A leucine on a helix of the target, a DUF488 family protein from Roseimicrobium, sat where the first and third binding loops (CDR1 and CDR3) of a nanobody converged. Structures and effects on binding alike came from computer modelling, and nothing was measured.

Target sequence: MIRTKSAAEKPSKQDGVRLYVTRFWPRGHGRDECDAWLPNLAPSEKLLRAFLSDKITWAAFSKEYKKEMTKGYGDEGEKNTHMRNSGQKHALKLLKLLAKGQTVTLICSCAPDEKHCHRHLLQALLED

Starting nanobody: EVQLVESGGGLVQAGGSLRLSCVASGINIGEYRTAWYRQPPGNERDWVATIGNRYLAYADSVKGRFTVSRDNAKNTLYLQMNSLEPEDTATYYCWDYFHLIWGQGTLVTVSS

A model of the two together, with the target as the first chain:
Amino acid sequence: MIRTKSAAEKPSKQDGVRLYVTRFWPRGHGRDECDAWLPNLAPSEKLLRAFLSDKITWAAFSKEYKKEMTKGYGDEGEKNTHMRNSGQKHALKLLKLLAKGQTVTLICSCAPDEKHCHRHLLQALLED
Amino acid sequence: EVQLVESGGGLVQAGGSLRLSCVASGINIGEYRTAWYRQPPGNERDWVATIGNRYLAYADSVKGRFTVSRDNAKNTLYLQMNSLEPEDTATYYCWDYFHLIWGQGTLVTVSS
């Protein structure tokens, strides 16, 4: 099962495997708060800048984020020019397998009730 | 070095007002979205308000009472808090969405 959470929420045993999916490590949080930090599953720095400076809509962000996560090695020579590492497709495969056996919680720094957060897009990709 | 430093907290009577400041260094406060969060004693950190270039949002519990603003010349984020209630008692933090950095916090205590 795939869950999402904000870094502002308290950890729970019901979270299972806790994965930070932020581009940078959030200052003020200890590394013991998660089982792994997977920055390659965060939006690229360019995409984050465009969205967080309000230059693009959520719809445009969503389309480009999904492209960043699903293109690369699995697209037979297509370059992911927004990322230095094209391992995102393989990471998604591994997380889908992990989630069959246990709960996986995707954590980002957005507010707990924020609907326009990549953690929800990533959850949808993993549940597809 | 990126830093966010909050100030302006204190003890205030219910119904009163305070203005909190968050001075940024090492970043431009007006470039990306920034936010206020608060942590009531013994509780989790709750979102209060977010401001961006074309974005403004408030938690339901503070709408109409709190106003977030920025002064780019002073590189400062503000939170004007009016009609304060005892439930607003918390440590208030500013947050930078792009750099993922918190300030150290400023304590607001609202007495009944």

Numbering ran sequentially along each chain, without an antibody scheme, and every change was made in the binder. The leucine was target L52, part of a helical face with L48, R49, F51 and S53, followed by the acidic D54. Binder Y32, R33, Y97 and F98 all touched it. CDR2 met target S53 and D54, CDR3 extended to a target loop around T22 to R27, and the framework rested on another around S109 to A111.

The first candidate was R33K+Y97W. In CDR1, R33 had packed against target F51 and L52, shared a backbone hydrogen bond with L52 and formed a salt bridge to D54. Y97, in CDR3, had leaned on L52. The predicted binding call was a large loss, and the complex could not be placed reliably. Lysine keeps the charge but lacks arginine's flat, branched tip, while tryptophan adds bulk, so either might have spoiled the fit.

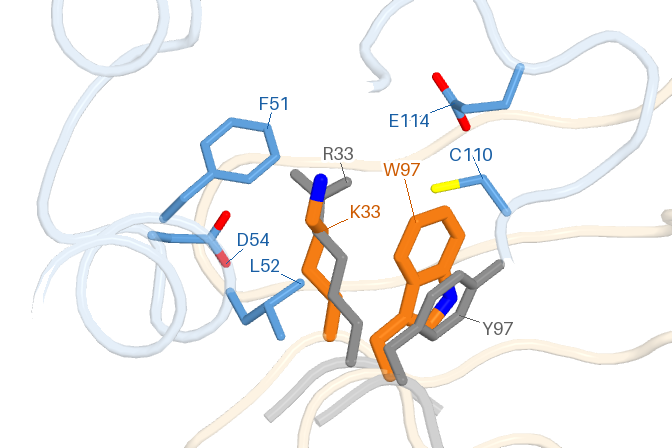
R33K+Y97W near target F51, L52 and D54, with old side chains gray, new ones orange and target residues blue. Dashes in these pictures mark polar contacts in a single prediction; some don't hold up in repeat predictions, and the text doesn't count them.

Y32F+N53R+Y97F+L100F spanned all three loops. Y32 had hydrogen-bonded to target R49 and touched L52 and S53, N53 had bonded to S53 and D54, and Y97 had met L52. L100 had lain on target T22, F24 and P26, its backbone bonded to R27. The modelled verdict was unfavorable, with no dependable binding geometry. Lost hydroxyls and added bulk were both plausible causes.

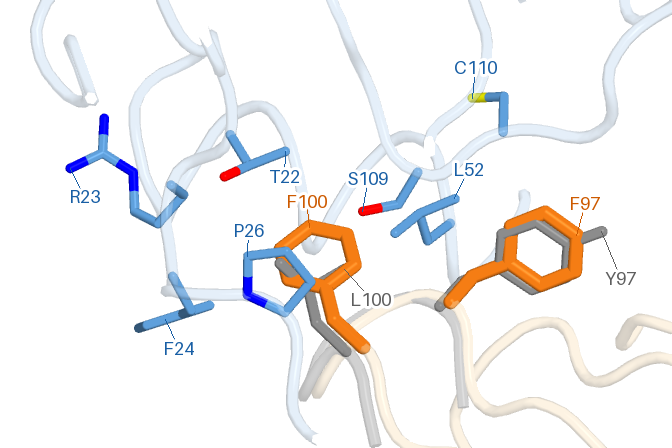
L100F and Y97F beside target T22, F24, P26 and L52.

Y32K+L100I replaced the tyrosine on the target helix and the leucine on the F24 loop. Predicted affinity trailed far behind the start, and the arrangement was uncertain. Lysine may have been unwelcome beside positively charged target R49, or isoleucine's branch near the backbone may have fitted poorly.

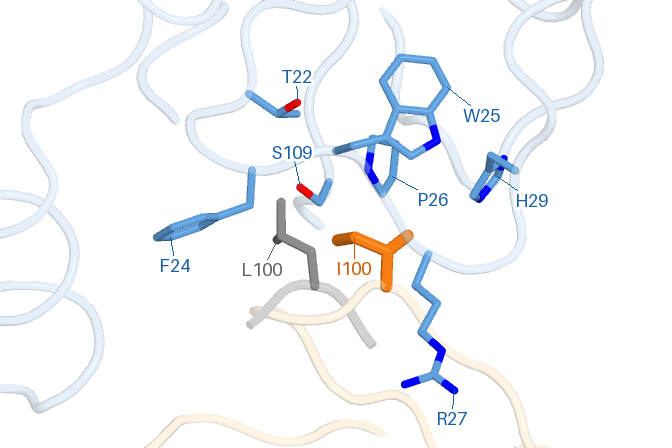
L100I beside target T22, F24, P26 and R27.

In N28T+F98L, N28 of CDR1 had made no lasting contact, while F98 of CDR3 had spread over target F24, E45, L48, R49 and L52. The computed call was essentially no change, and the starting design was retained. T28 stayed off the interface, and L98 touched only R49 and L52. The ring's wider reach was apparently dispensable.

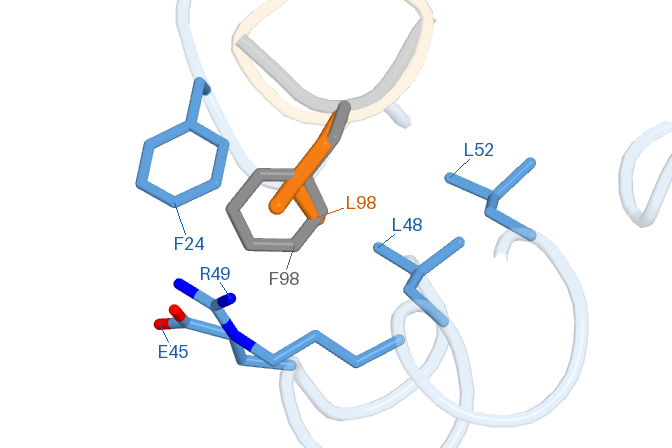
F98L among target F24, E45, L48, R49 and L52.

Y32R+R54K exchanged the tyrosine on target R49, L52 and S53, along with a CDR2 arginine that had rested on target D54 and bonded to it through its own backbone. Looking at the pair, the predicted verdict was strongly unfavorable. No trustworthy pose emerged, though repulsion between the new arginine and target R49 was conceivable.

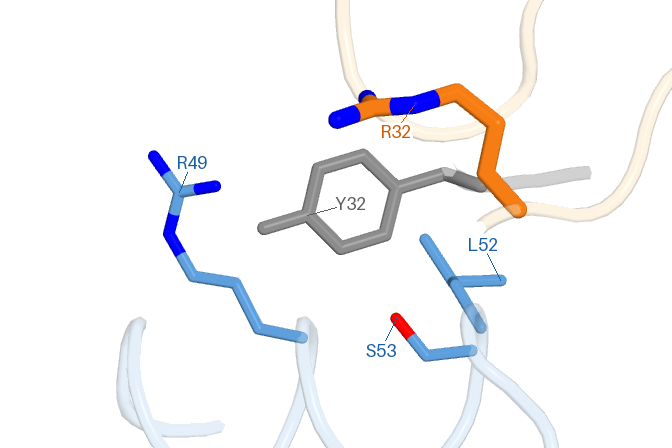
Y32R near target R49, L52 and S53.

Y32R+R54T repeated that replacement on the target helix, with a short, neutral threonine opposite target D54. Expected affinity fell far below the start, again without a settled pose. The shared Y32R was the simplest suspect, but both candidates had also given up binder R54.

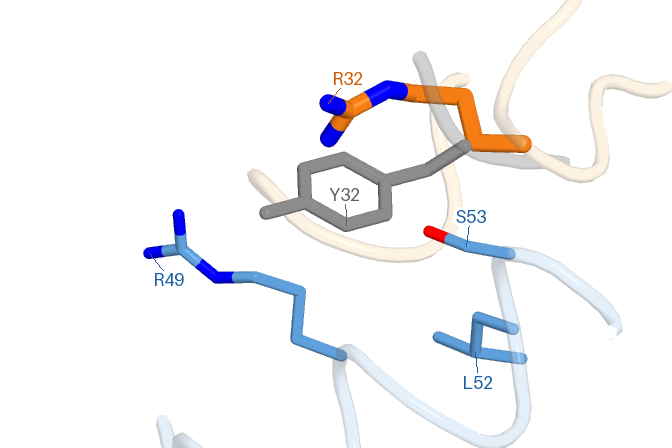
Y32R facing target R49, L52 and S53.

R33M+R54H removed both arginines that had contacted target D54, including its salt-bridge partner. The modelled call was a large loss, and the binder's placement was unclear. Methionine could in principle cover target F51 and L52, but neither it nor a mostly neutral histidine would offer the aspartate much charge.

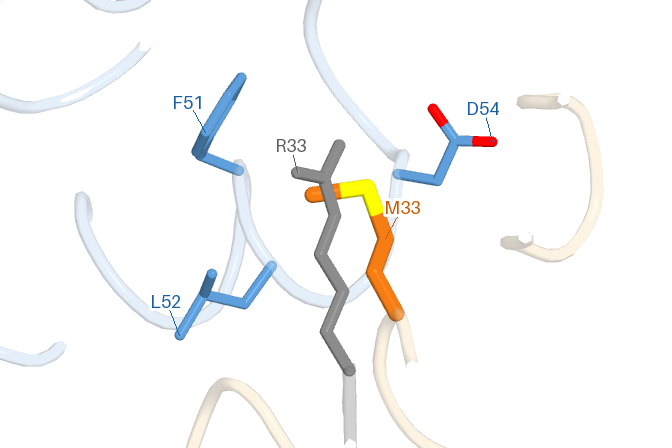
R33M beside target F51, L52 and D54.

F98L+L100E altered the CDR3 phenylalanine on the target helix and the leucine on target T22, F24 and P26. The predicted verdict was favorable, and this became the best design so far. L98 packed on target L48, R49 and L52, and its backbone bonded to R23. E100 lay against target T22, R23 and S109 and hydrogen-bonded to the backbone of R23 and F24. Elsewhere, binder E31 gained a salt bridge to target R49, while Y32 lost R49 and N53 lost its bond to S53. Since F98L had been neutral alongside N28T, the glutamate was the likelier contributor, perhaps because a carboxylate pairs well with backbone NH groups.

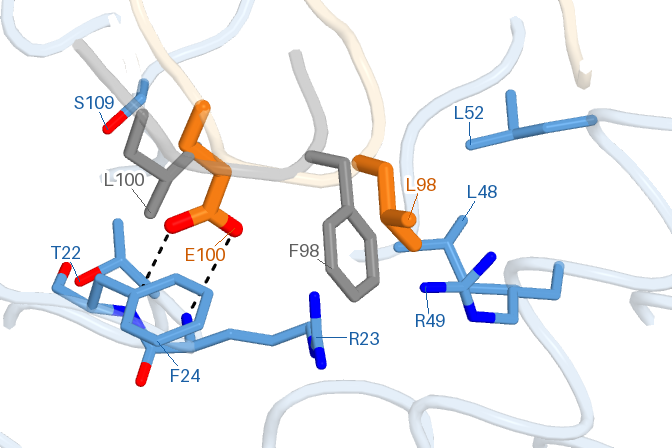
F98L+L100E among target R23, F24, L48, R49 and L52.

L56I+Y97K was built on that design. L56 in CDR2 had no persistent target contact, and Y97 had packed on target L52. Predicted affinity exceeded that of the best design so far, and both changes were carried forward. I56 remained off the interface, while K97 kept L52 and also reached target C110. Lysine's flexible hydrocarbon stem probably spanned helix and loop better than a rigid ring, although an indirect effect of I56 could not be excluded.

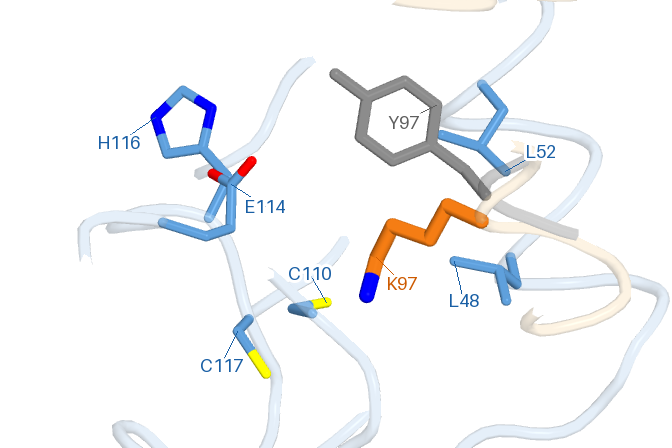
Y97K near target L48, L52, C110 and E114.

R54L+E100N changed an arginine that by then only grazed target D54, and the glutamate bonded to the target backbone at R23 and F24. The computed binding call was a loss. L54 packed on D54 and bonded to it through its backbone, and binder E31 gained a backbone bond to target S53. N100, however, kept only a hydrogen bond to target S109. Shorter and uncharged, it seemed unable to replace the glutamate's grip.

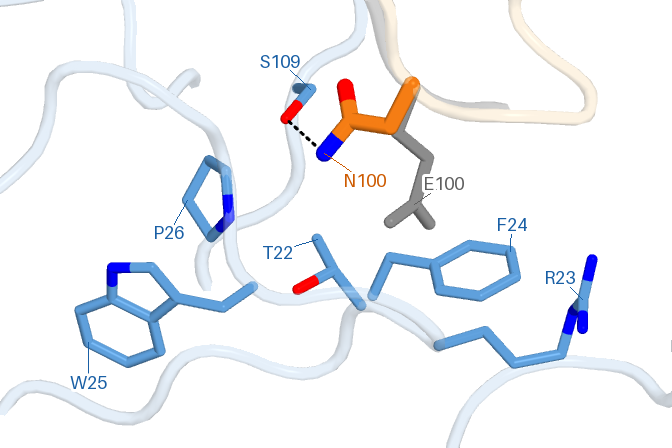
E100N beside target T22, R23, F24 and S109.

In Y32V+E100M, the tyrosine had been touching target L52 and S53, and the glutamate had held the R23 loop. The modelled verdict was strongly unfavorable. V32 retained only L52, and M100 packed on target T22, C108 and S109 without hydrogen bonds. New contacts from binder R33 to target D54 and from K97 to the target H116 backbone did not compensate. Filling position 100 was probably not enough, though the smaller valine may have shared the cost.

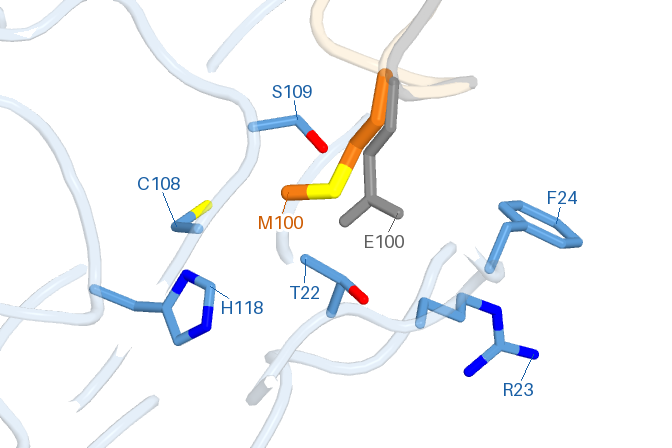
E100M near target T22, R23, C108 and S109.

I29L+N53P+R54N+A57P fell mostly in CDR2. I29 and A57 had made no regular contact, the N53 backbone had bonded to target D54, and R54 had only brushed it. Expected affinity surpassed that of the best design so far, and this candidate took its place. P53 packed on target S53 and D54, N54 hydrogen-bonded to D54, and L29 and P57 stayed clear. Binder E31 gained a backbone bond to target S53, which Y32 no longer touched. The prolines may have stiffened CDR2 in a useful shape, but no change was isolated.

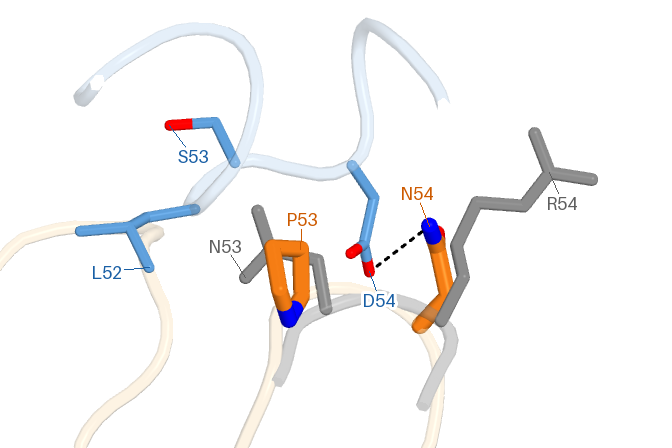
N53P and R54N beside target L52, S53 and D54.

R33F+P53Y+N54F+E100Q put aromatic rings at the three positions contacting target D54, and an amide in place of the carboxylate on the R23 loop. The predicted call was a large loss, with no convincing pose. The rings could have crowded the aspartate while removing its polar partners, and glutamine matched glutamate's length but not its charge.

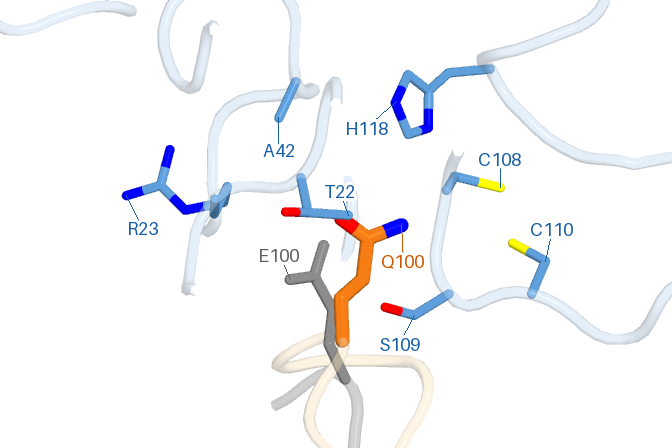
E100Q near target T22, R23, S109 and C110.

L98G+H99A trimmed CDR3, where L98 had packed on target L48, R49 and L52 and H99 had skimmed R23 and F24. The computed verdict was strongly unfavorable, and the complex was poorly defined. Glycine would leave the helix uncovered and loosen the loop, which seemed likelier to matter than the histidine's faint contacts.

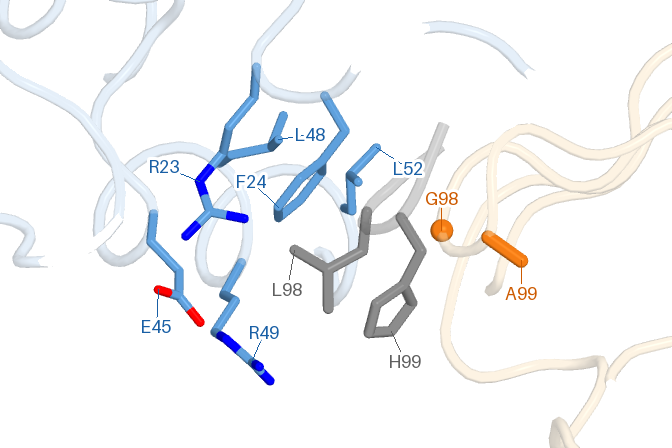
L98G+H99A near target R23, F24, L48, R49 and L52.

Y32L+R33W+P53Y+E100S replaced residues that had touched target L52 (Y32), F51, L52 and D54 (R33), S53 and D54 (P53), and T22 to F24 (E100). Predicted affinity trailed the best design so far by a wide margin, and no reliable arrangement appeared. Tryptophan could not make the salt bridge and serine was probably too short for the target backbone, but the causes were inseparable.

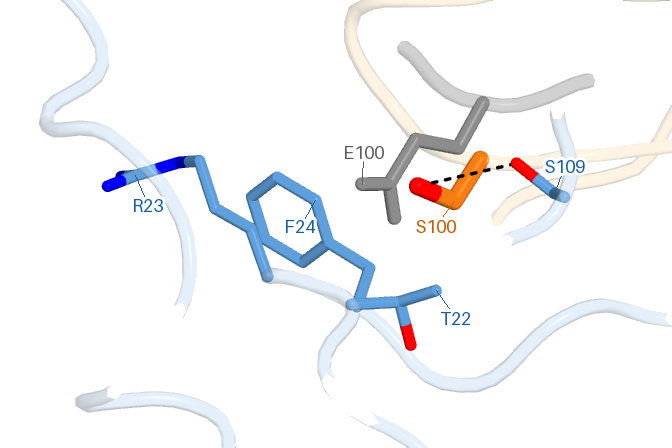
E100S beside target T22, R23, F24 and S109.

P53K+K97S changed the proline on target S53 and D54 and the lysine that now spanned target L48, L52 and C110. The modelled call was a large loss. K53 hardly reached S53 and D54, forming no salt bridge, and S97 touched only L52. Binder E100 picked up target S109, but thinner packing at both changed positions probably outweighed that.

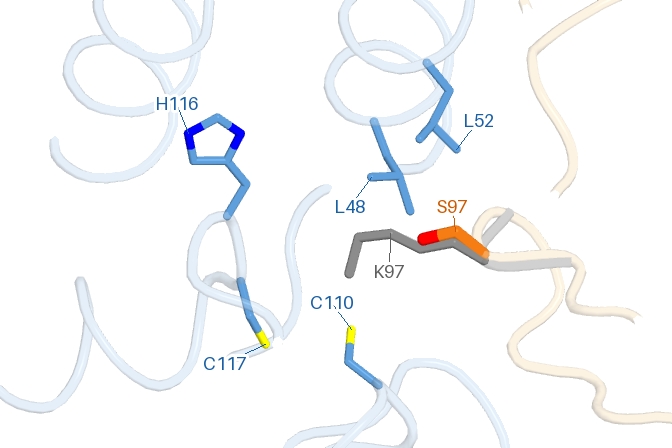
K97S near target L48, L52 and C110.

R33L+E100W swapped two charged residues for hydrophobic ones. R33 had bonded to target F51, L52 and D54, and E100 to the backbone of target R23 and F24. Here the predicted verdict was strongly unfavorable, and the pose was unresolved. Neither new side chain could be expected to reproduce those polar attachments.

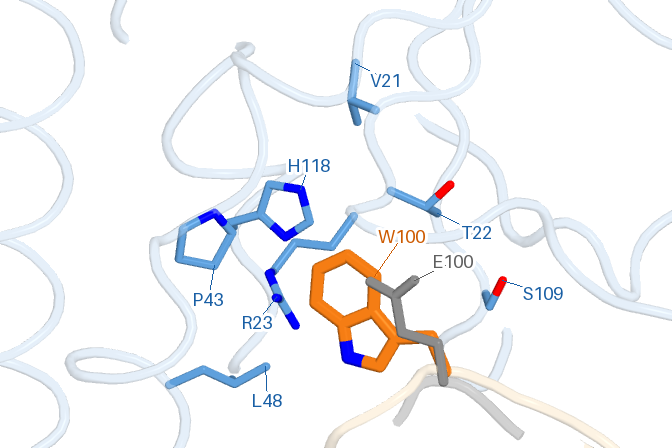
E100W among target T22, R23, L48 and S109.

In E31D+P53V+N54L+L98Y, the E31 backbone had bonded to target S53, P53 and N54 had met D54, and L98 had covered the helix around L52. Expected affinity lay far below the best design so far, with no clear placement. Without contacts the cause stayed open, though CDR2 had lost both a rigid ring and a polar side chain.

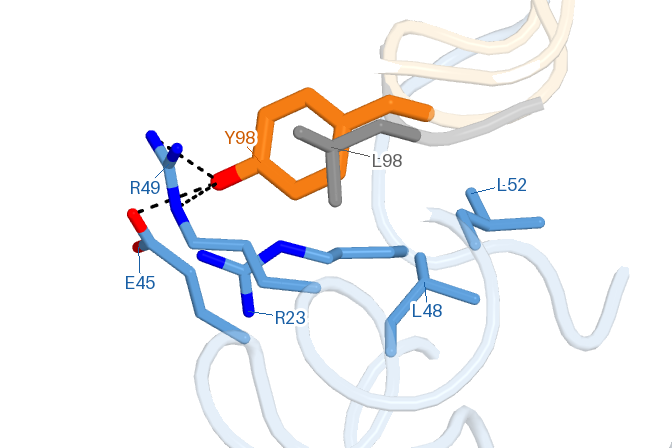
L98Y near target R23, L48, R49 and L52.

The best design overall carried I29L+N53P+R54N+L56I+A57P+Y97K+F98L+L100E. It was predicted to bind far better than the start, with a confidently modelled interface.

Final nanobody: EVQLVESGGGLVQAGGSLRLSCVASGINLGEYRTAWYRQPPGNERDWVATIGPNYIPYADSVKGRFTVSRDNAKNTLYLQMNSLEPEDTATYYCWDKLHEIWGQGTLVTVSS

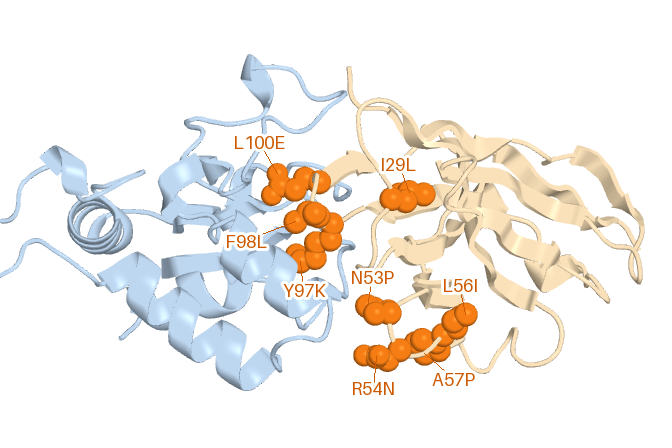
The final complex, with the target pale blue, the binder pale orange and side chains differing from the start as orange spheres.

The predictions favored a binder that surrounded target L52 and fastened to polar groups on either side. The helix suited a hydrophobic side chain at binder 98, where leucine sufficed, and a long lysine at 97 reaching across to target C110. Target D54 was best served by binder R33, with a compact P53 and a hydrogen-bonding N54 alongside. The backbone of target R23 and F24 suited glutamate at 100. Unchanged framework residues completed the interface, with E1 and V2 on target R27 and Y37, W95 and W102 along target S109 to A111.

The predictions disfavored every candidate that replaced Y32, R33 or the newly installed E100, as well as those with positive charge at 32, aromatic rings at 53 or very small residues at 97 or 98. Because these changes always came with others, the patterns were firmer than the case against any single substitution.